The binder covers a patch of strands and loops on its target, a formyl transferase N-terminal domain-containing protein. The strands present isoleucine, glutamine, tryptophan and phenylalanine side chains, while the loops add prolines, another phenylalanine, charged residues and backbone groups open to hydrogen bonding.

Target sequence: MKVFISGQKYFAREVLRLCLHMDIEVVGVCCPFGDKYLGELAALNSIPIINAGTLNEMNMPMCDLGITAHSFDYIGKKVRYIPKLGWIGYHPSLLPRHRGRSSIEWAIRMNDPITGGSIYWLNAGIDRGDIMIQDWCFIPPDYRLKPRKGAKRLWDEELLPMGLKLFKMAFKLLLNGEIIRHPQDNRFSTFEPNLNIKDIYRPDLLMIEQHASPST

Starting minibinder, 72 residues: MESIFEFARRLRERLNRNPREMMREFLERLEEQGITSWQEIAAALQLFAEGADQEAQEEFRERLREFLRRQR

Folding the sequences together gives this model.
Amino acid sequence: MKVFISGQKYFAREVLRLCLHMDIEVVGVCCPFGDKYLGELAALNSIPIINAGTLNEMNMPMCDLGITAHSFDYIGKKVRYIPKLGWIGYHPSLLPRHRGRSSIEWAIRMNDPITGGSIYWLNAGIDRGDIMIQDWCFIPPDYRLKPRKGAKRLWDEELLPMGLKLFKMAFKLLLNGEIIRHPQDNRFSTFEPNLNIKDIYRPDLLMIEQHASPST
Amino acid sequence: MESIFEFARRLRERLNRNPREMMREFLERLEEQGITSWQEIAAALQLFAEGADQEAQEEFRERLREFLRRQR
Repeated sequence: MKVFISGQKYFAREVLRLCLHMDIEVVGVCCPFGDKYLGELAALNSIPIINAGTLNEMNMPMCDLGITAHSFDYIGKKVRYIPKLGWIGYHPSLLPRHRGRSSIEWAIRMNDPITGGSIYWLNAGIDRGDIMIQDWCFIPPDYRLKPRKGAKRLWDEELLPMGLKLFKMAFKLLLNGEIIRHPQDNRFSTFEPNLNIKDIYRPDLLMIEQHASPST
Repeated sequence: MESIFEFARRLRERLNRNPREMMREFLERLEEQGITSWQEIAAALQLFAEGADQEAQEEFRERLREFLRRQR
């Protein structure tokens, strides 16, 4: 199986390392020039690097699977269809809940009892594609006191390791020819505003029951 | 009949006193209503597990994973 990785920083490097340990051929990466994590490991393994912001249908190599891990680039339609299987990414929420940015911090701010991580197939929407696999963890109650620090701690201790475990499971399934695609049920979707909004609203869990479709 | 979400809210009021019994009743209701969608189960868990203490969380961890494995 030939893969392409669009990403940056530590998490993306560990995804590349996982591919190398599993003898998965990485045909190229897209990352910011000078990236000390993904970019450095790719260079050490003689893997072609495409600079972040320049990925397009003319420069992306043919492959079986695209992977996003903290991707700088938006994967547009022309690039999205190049990999034979499509693209998978990791979103640190129980998709369709908390689509969009800062999902870990939003789960804490909304007083969610649980959160998790989702391996999902990219489509035209943001965090809307079919789910491949998920896992979950509890959110410790004291994380609400400092939600930003709690989100970083939850990422470091639970959701980053979970993401690597889930990518490993996803790669094993795909290598065995198992292509799992569970459509997201929009009744349970949420999309919270950017955290730079002054008056952050804390909606109750009641939205889960009432949201049968994503009214936009 | 009461929805799984309404039921989950009622059970969570007693969850920390009787975590094993409330977990059993929650899982039995999921099966009784034929709820096999992971996303619907996860949404109901959000409501059911709200405010769960450490003992209740430990009771959930093993039973929930086993239940979800069987729903595949």

The binder meets this surface mainly through helices 3 and 4, with some help from helix 1. Every structure and binding outcome here is computed, and none is measured. Each mutant carries one mutation and is compared with its parent, the best design so far.

## Mutant 1: Gln46 to Trp

Gln46, in binder helix 3, lies against target Arg97 and Ile114 and hydrogen-bonds to the Ile114 backbone. With tryptophan here, predicted affinity falls. No reliable binding arrangement emerges, but the large ring is probably hard to accommodate.

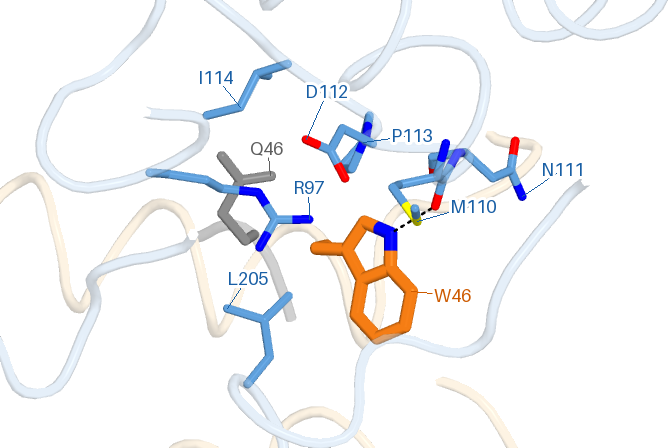
Gln46 to Trp near target Arg97 and Ile114, with the old side chain gray, the new one orange and target residues blue. These views use one predicted model apiece and draw its polar contacts as dashes; the description keeps to bonds found in a majority of the models.

## Mutant 2: Glu40 to Asp

Glu40, also in helix 3, rests on target Phe188. The aspartate mutant is predicted to bind worse and cannot be placed with confidence. Its charge is unchanged, so the shorter reach may be responsible.

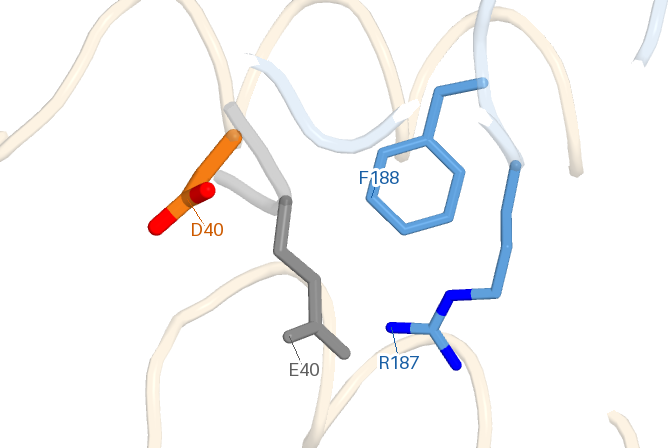
Glu40 to Asp beside target Arg187 and Phe188.

## Mutant 3: Leu47 to Arg

Leu47 of helix 3 only grazes target Leu205. Arginine lowers predicted affinity, and the starting design remains the parent. The mutant's placement is uncertain, and so faint an original contact does little to explain the loss.

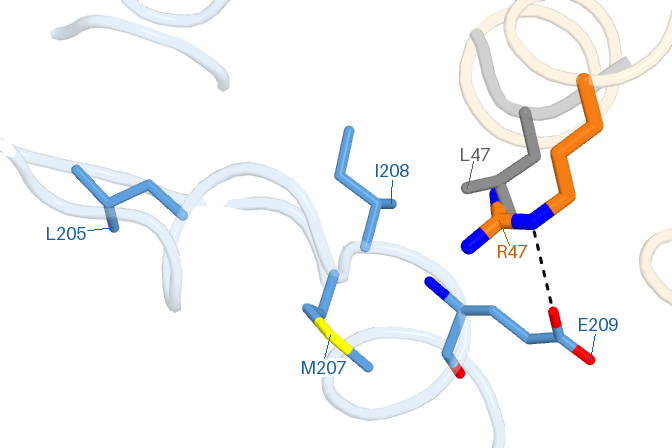
Leu47 to Arg with target Leu205, Met207, Ile208 and Glu209.

## Mutant 4: Ala42 to Phe

Ala42 faces the target from helix 3, just brushing its Ile114. Predicted affinity rises with phenylalanine, and this mutant becomes the parent.

The ring reaches target Leu94 and Trp136, probably filling nonpolar space that a methyl group leaves empty. Binder Phe5, Met23 and Phe60 gain contacts with target Ala212, Phe138 and Trp136, respectively. The added packing appears to outweigh the loss of hydrogen bonds from binder Trp38 to target Gln134 and from binder Gln46 to the target's Ile114 backbone.

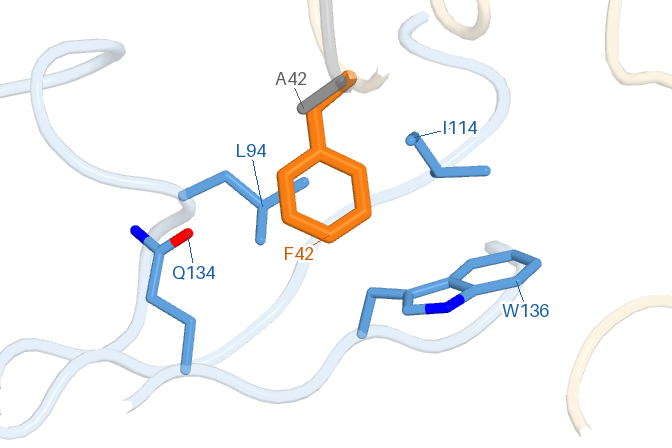
Ala42 to Phe among target Leu94, Ile114, Gln134 and Trp136.

## Mutant 5: Gln46 to Asp

In the new parent, Gln46 still touches target Arg97 and Ile114. With aspartate, the binder is predicted to bind far worse, and its position is unresolved. Although a nearby arginine might seem to welcome an acid, burying a short, charged side chain against Ile114 is probably costly.

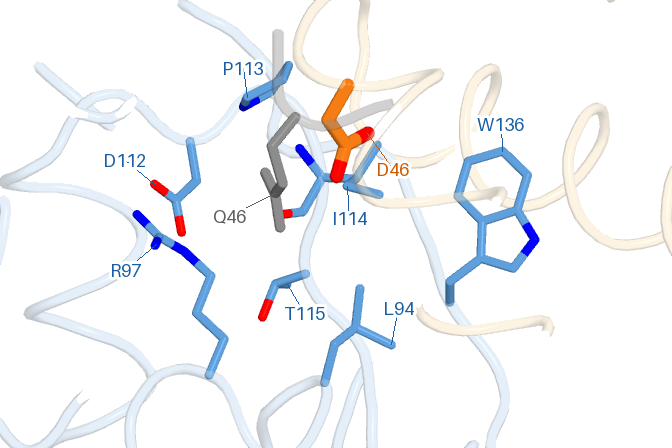
Gln46 to Asp, overlaid on the parent's pose, near target Arg97, Asp112 and Ile114.

## Mutant 6: Gln46 to Leu

Leucine replaces the same glutamine next to target Arg97 and Ile114. Predicted affinity is about unchanged, so the parent stays. Leucine keeps both contacts and adds target Asp112 and Pro113, while binder Phe5 leaves target Ala212. Taken with the tryptophan and aspartate results, this suggests that the site suits a medium-sized, uncharged residue.

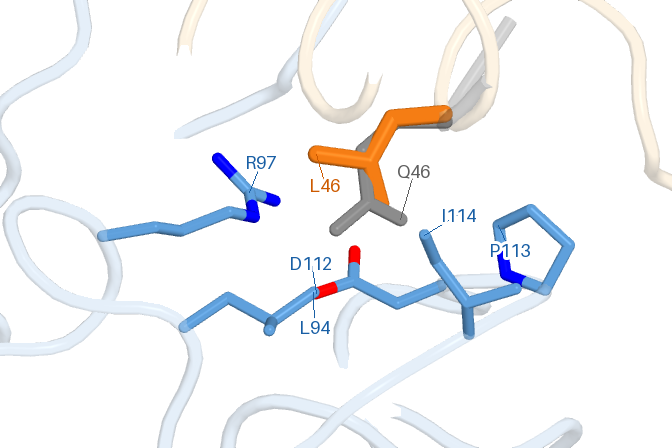
Gln46 to Leu with target Arg97, Asp112, Pro113 and Ile114.

## Mutant 7: Leu45 to Phe

Leu45 in helix 3 sits against target Ile114. Phenylalanine brings a fall in predicted affinity and leaves no dependable model of the complex. Both residues are hydrophobic, so the likely problem is the size or shape of the rigid ring.

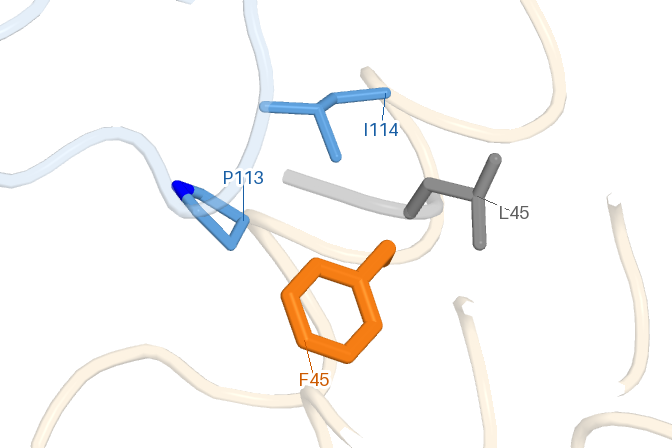
Leu45 to Phe beside target Pro113 and Ile114.

## Mutant 8: Gln57 to Met

Gln57, in helix 4, contacts target Phe138. The methionine mutant is predicted to bind about as well as the parent and is not kept.

Methionine touches the same ring, but the binder shifts. Among other changes, its Gln46 regains the hydrogen bond to the target's Ile114 backbone and its Met23 loses target Phe138. The gains and losses may simply cancel.

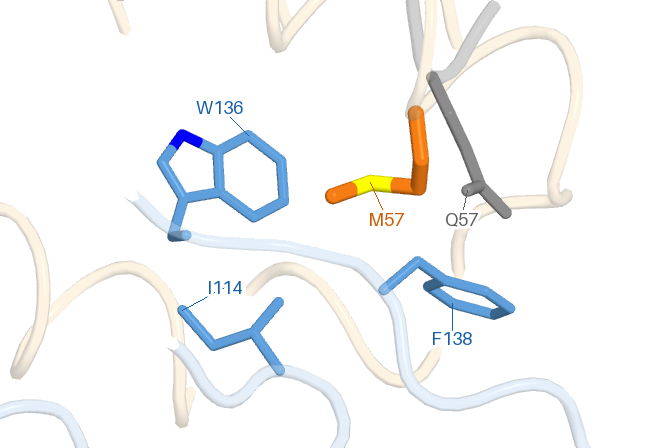
Gln57 to Met with target Ile114, Trp136 and Phe138.

## Mutant 9: Glu6 to Arg

Glu6 in helix 1 has no consistent contact with the target. When arginine reverses its charge, predicted affinity falls and the binding arrangement becomes uncertain. The interface contacts offer no explanation.

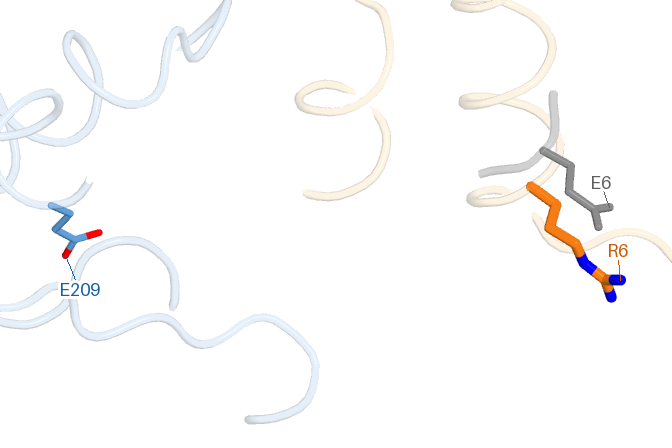
Glu6 to Arg, shown with target Glu209.

## Mutant 10: Gln39 to Tyr

From helix 3, Gln39 hydrogen-bonds to the backbone of target Pro183 and Asp185 and nestles against Gln184, Asp185 and Phe188 in that loop. Predicted affinity falls sharply with tyrosine, and no trustworthy placement remains. Glutamine's amide can both donate and accept hydrogen bonds in a compact geometry that a bulky phenol probably cannot reproduce.

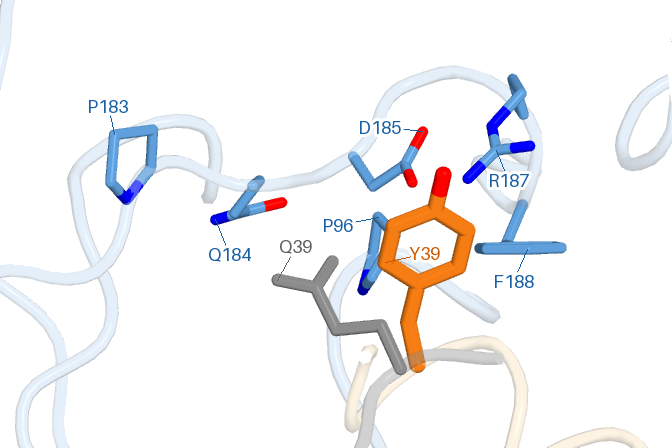
Gln39 to Tyr, overlaid on the parent's pose, near target Pro183, Gln184, Asp185 and Phe188.

## Mutant 11: Glu40 to Asp, with Phe42 present

In the current parent, Glu40 forms a salt bridge with target Arg187 as well as touching target Phe188. Shortened to aspartate, it gives a binder that is predicted to bind far worse.

Again the complex is unresolved, and again reach is the likely issue. The penalty may be larger than in mutant 2 because there is now a salt bridge to lose too.

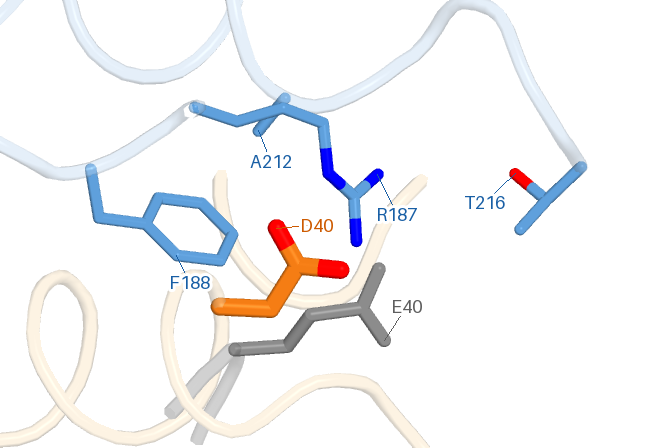
Glu40 to Asp, overlaid on the parent's pose, with target Arg187 and Phe188.

## Mutant 12: Leu64 to Glu

Leu64 of helix 4 leans on target Trp136. Glutamate causes a large drop in predicted affinity, with no convincing bound structure. It probably replaces a favorable nonpolar contact with a charge that must shed water to approach the ring.

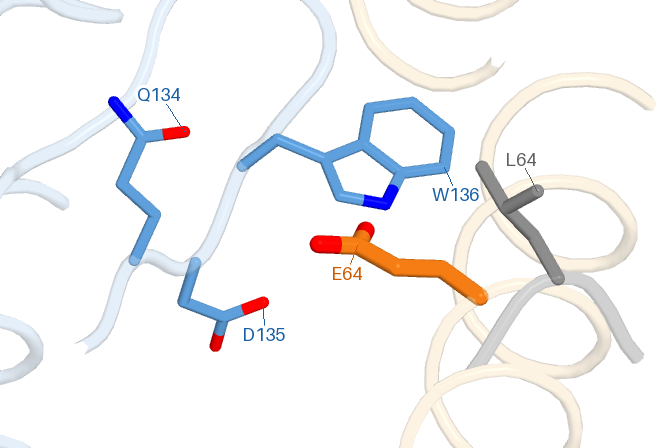
Leu64 to Glu, overlaid on the parent's pose, near target Gln134, Asp135 and Trp136.

## Mutant 13: Arg61 to Leu

Arg61, in helix 4, lies along target Trp136 and Cys137 and hydrogen-bonds to the Trp136 backbone. The leucine mutant is predicted to bind worse.

The binder shifts, and Leu61 meets target Pro113 instead. Binder Trp38 gains contact with target Trp136, but the salt bridge from binder Glu40 to target Arg187 disappears, as do contacts made by binder Phe5 and Met23. The cost may therefore be spread across the interface.

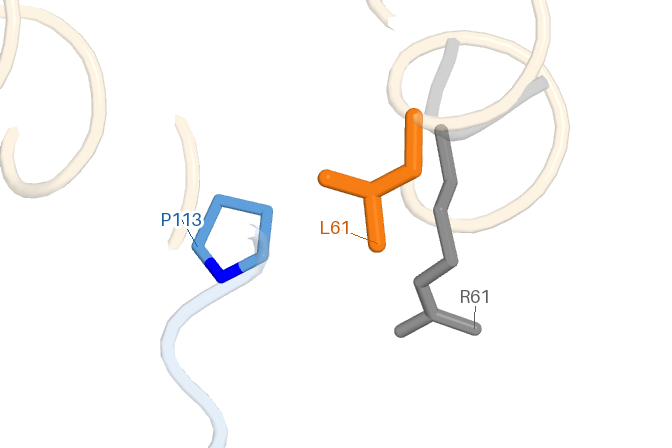
Arg61 to Leu near target Pro113, with the parent overlaid on the new pose.

## Mutant 14: Trp38 to Gln

Trp38 in helix 3 presses against target Ile131 and Gln134. With glutamine, the binder is predicted to bind better, and the mutation is carried forward alongside Phe42.

Gln38 hydrogen-bonds to target Gln134, which binder Phe42 now touches as well. Binder Gln39 trades its packing against target Asp185 for target Ile131. The smaller, polar side chain may both suit Gln134 and leave its neighbors room to settle.

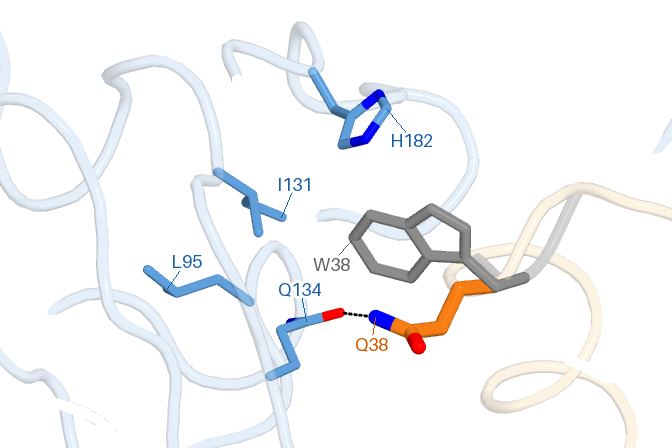
Trp38 to Gln among target Leu95, Ile131, Gln134 and His182.

## Mutant 15: Glu50 to Asp

Glu50, in a binder loop, makes only glancing contact with target Pro113. Aspartate leaves predicted affinity essentially level, and the parent is retained. Asp50 has no lasting target contact, which suggests that length matters little at this edge.

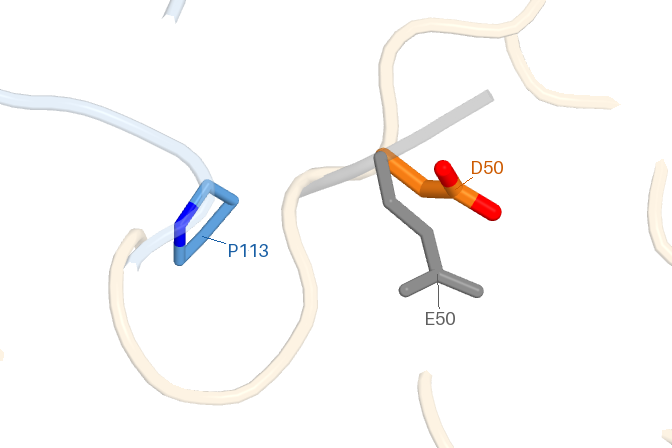
Glu50 to Asp near target Pro113.

## Mutant 16: Phe60 to Ile

Phe60, in helix 4, contacts target Trp136 and Phe138. Predicted affinity rises greatly with isoleucine, and the mutation is kept.

Ile60 touches the same two residues, but its neighbors rearrange. Binder Leu45 reaches target Trp136, and binder Arg61 gains target Phe138 while giving up its backbone hydrogen bond to Trp136. Binder Gln46 recovers its bond to the target's Ile114 backbone and leaves Arg97, and binder Met23 loses Phe138. The smaller side chain may let the helices seat better, though these exchanges do not fully explain the size of the gain.

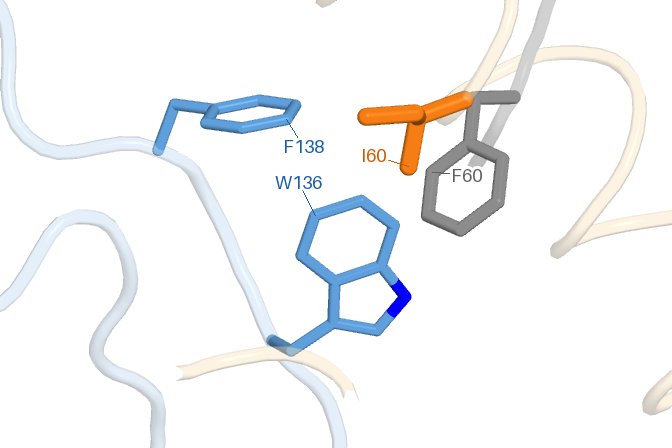
Phe60 to Ile against target Trp136 and Phe138.

## What the predictions favor

The best design overall combines Ala42 to Phe, Trp38 to Gln and Phe60 to Ile. It is predicted to bind far better than the starting design, and its interface is modelled with confidence.

Final sequence: MESIFEFARRLRERLNRNPREMMREFLERLEEQGITSQQEIFAALQLFAEGADQEAQEEIRERLREFLRRQR

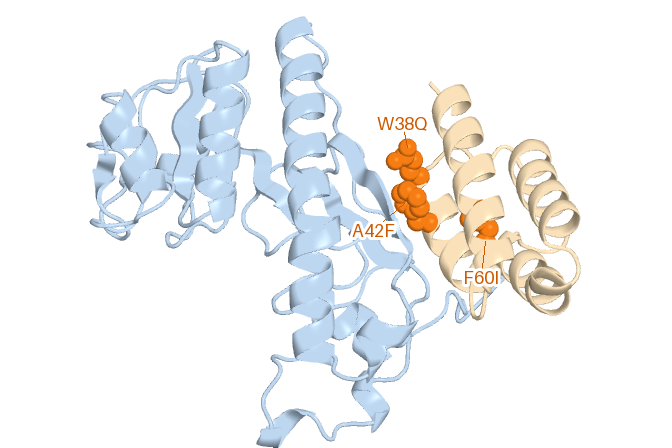
The final complex, with the target pale blue, the binder pale orange and the side chains that differ from the start as orange spheres.

Over the target's strands, the predictions favor a well-fitted hydrophobic face. Binder Phe42, Leu45, Ile60 and Leu64 gather around target Trp136, while Gln57, Ile60 and Arg61 cover target Phe138. Size has to be judged site by site: phenylalanine is preferred to alanine at 42, but leucine at 45 and isoleucine at 60 are each preferred to phenylalanine. At 57, glutamine and methionine serve about equally.

Along the target's loops, the predictions favor polar groups of suitable length. Binder position 39 calls for glutamine to bond with the backbone of target Pro183 and Asp185, and position 40 for glutamate to reach target Arg187 and Phe188. Position 46 accepts a medium-sized, neutral residue such as glutamine or leucine. At 38, glutamine is preferred to tryptophan, although its hydrogen bond is not among the final design's main contacts.

The largest predicted losses come from an acid at binder position 46 or 64, tyrosine at 39 and a shortened acid at 40. The predictions also argue against large rings at 45 and 46, leucine at 61, and arginine at 6 or 47, even though those last two positions hardly meet the target.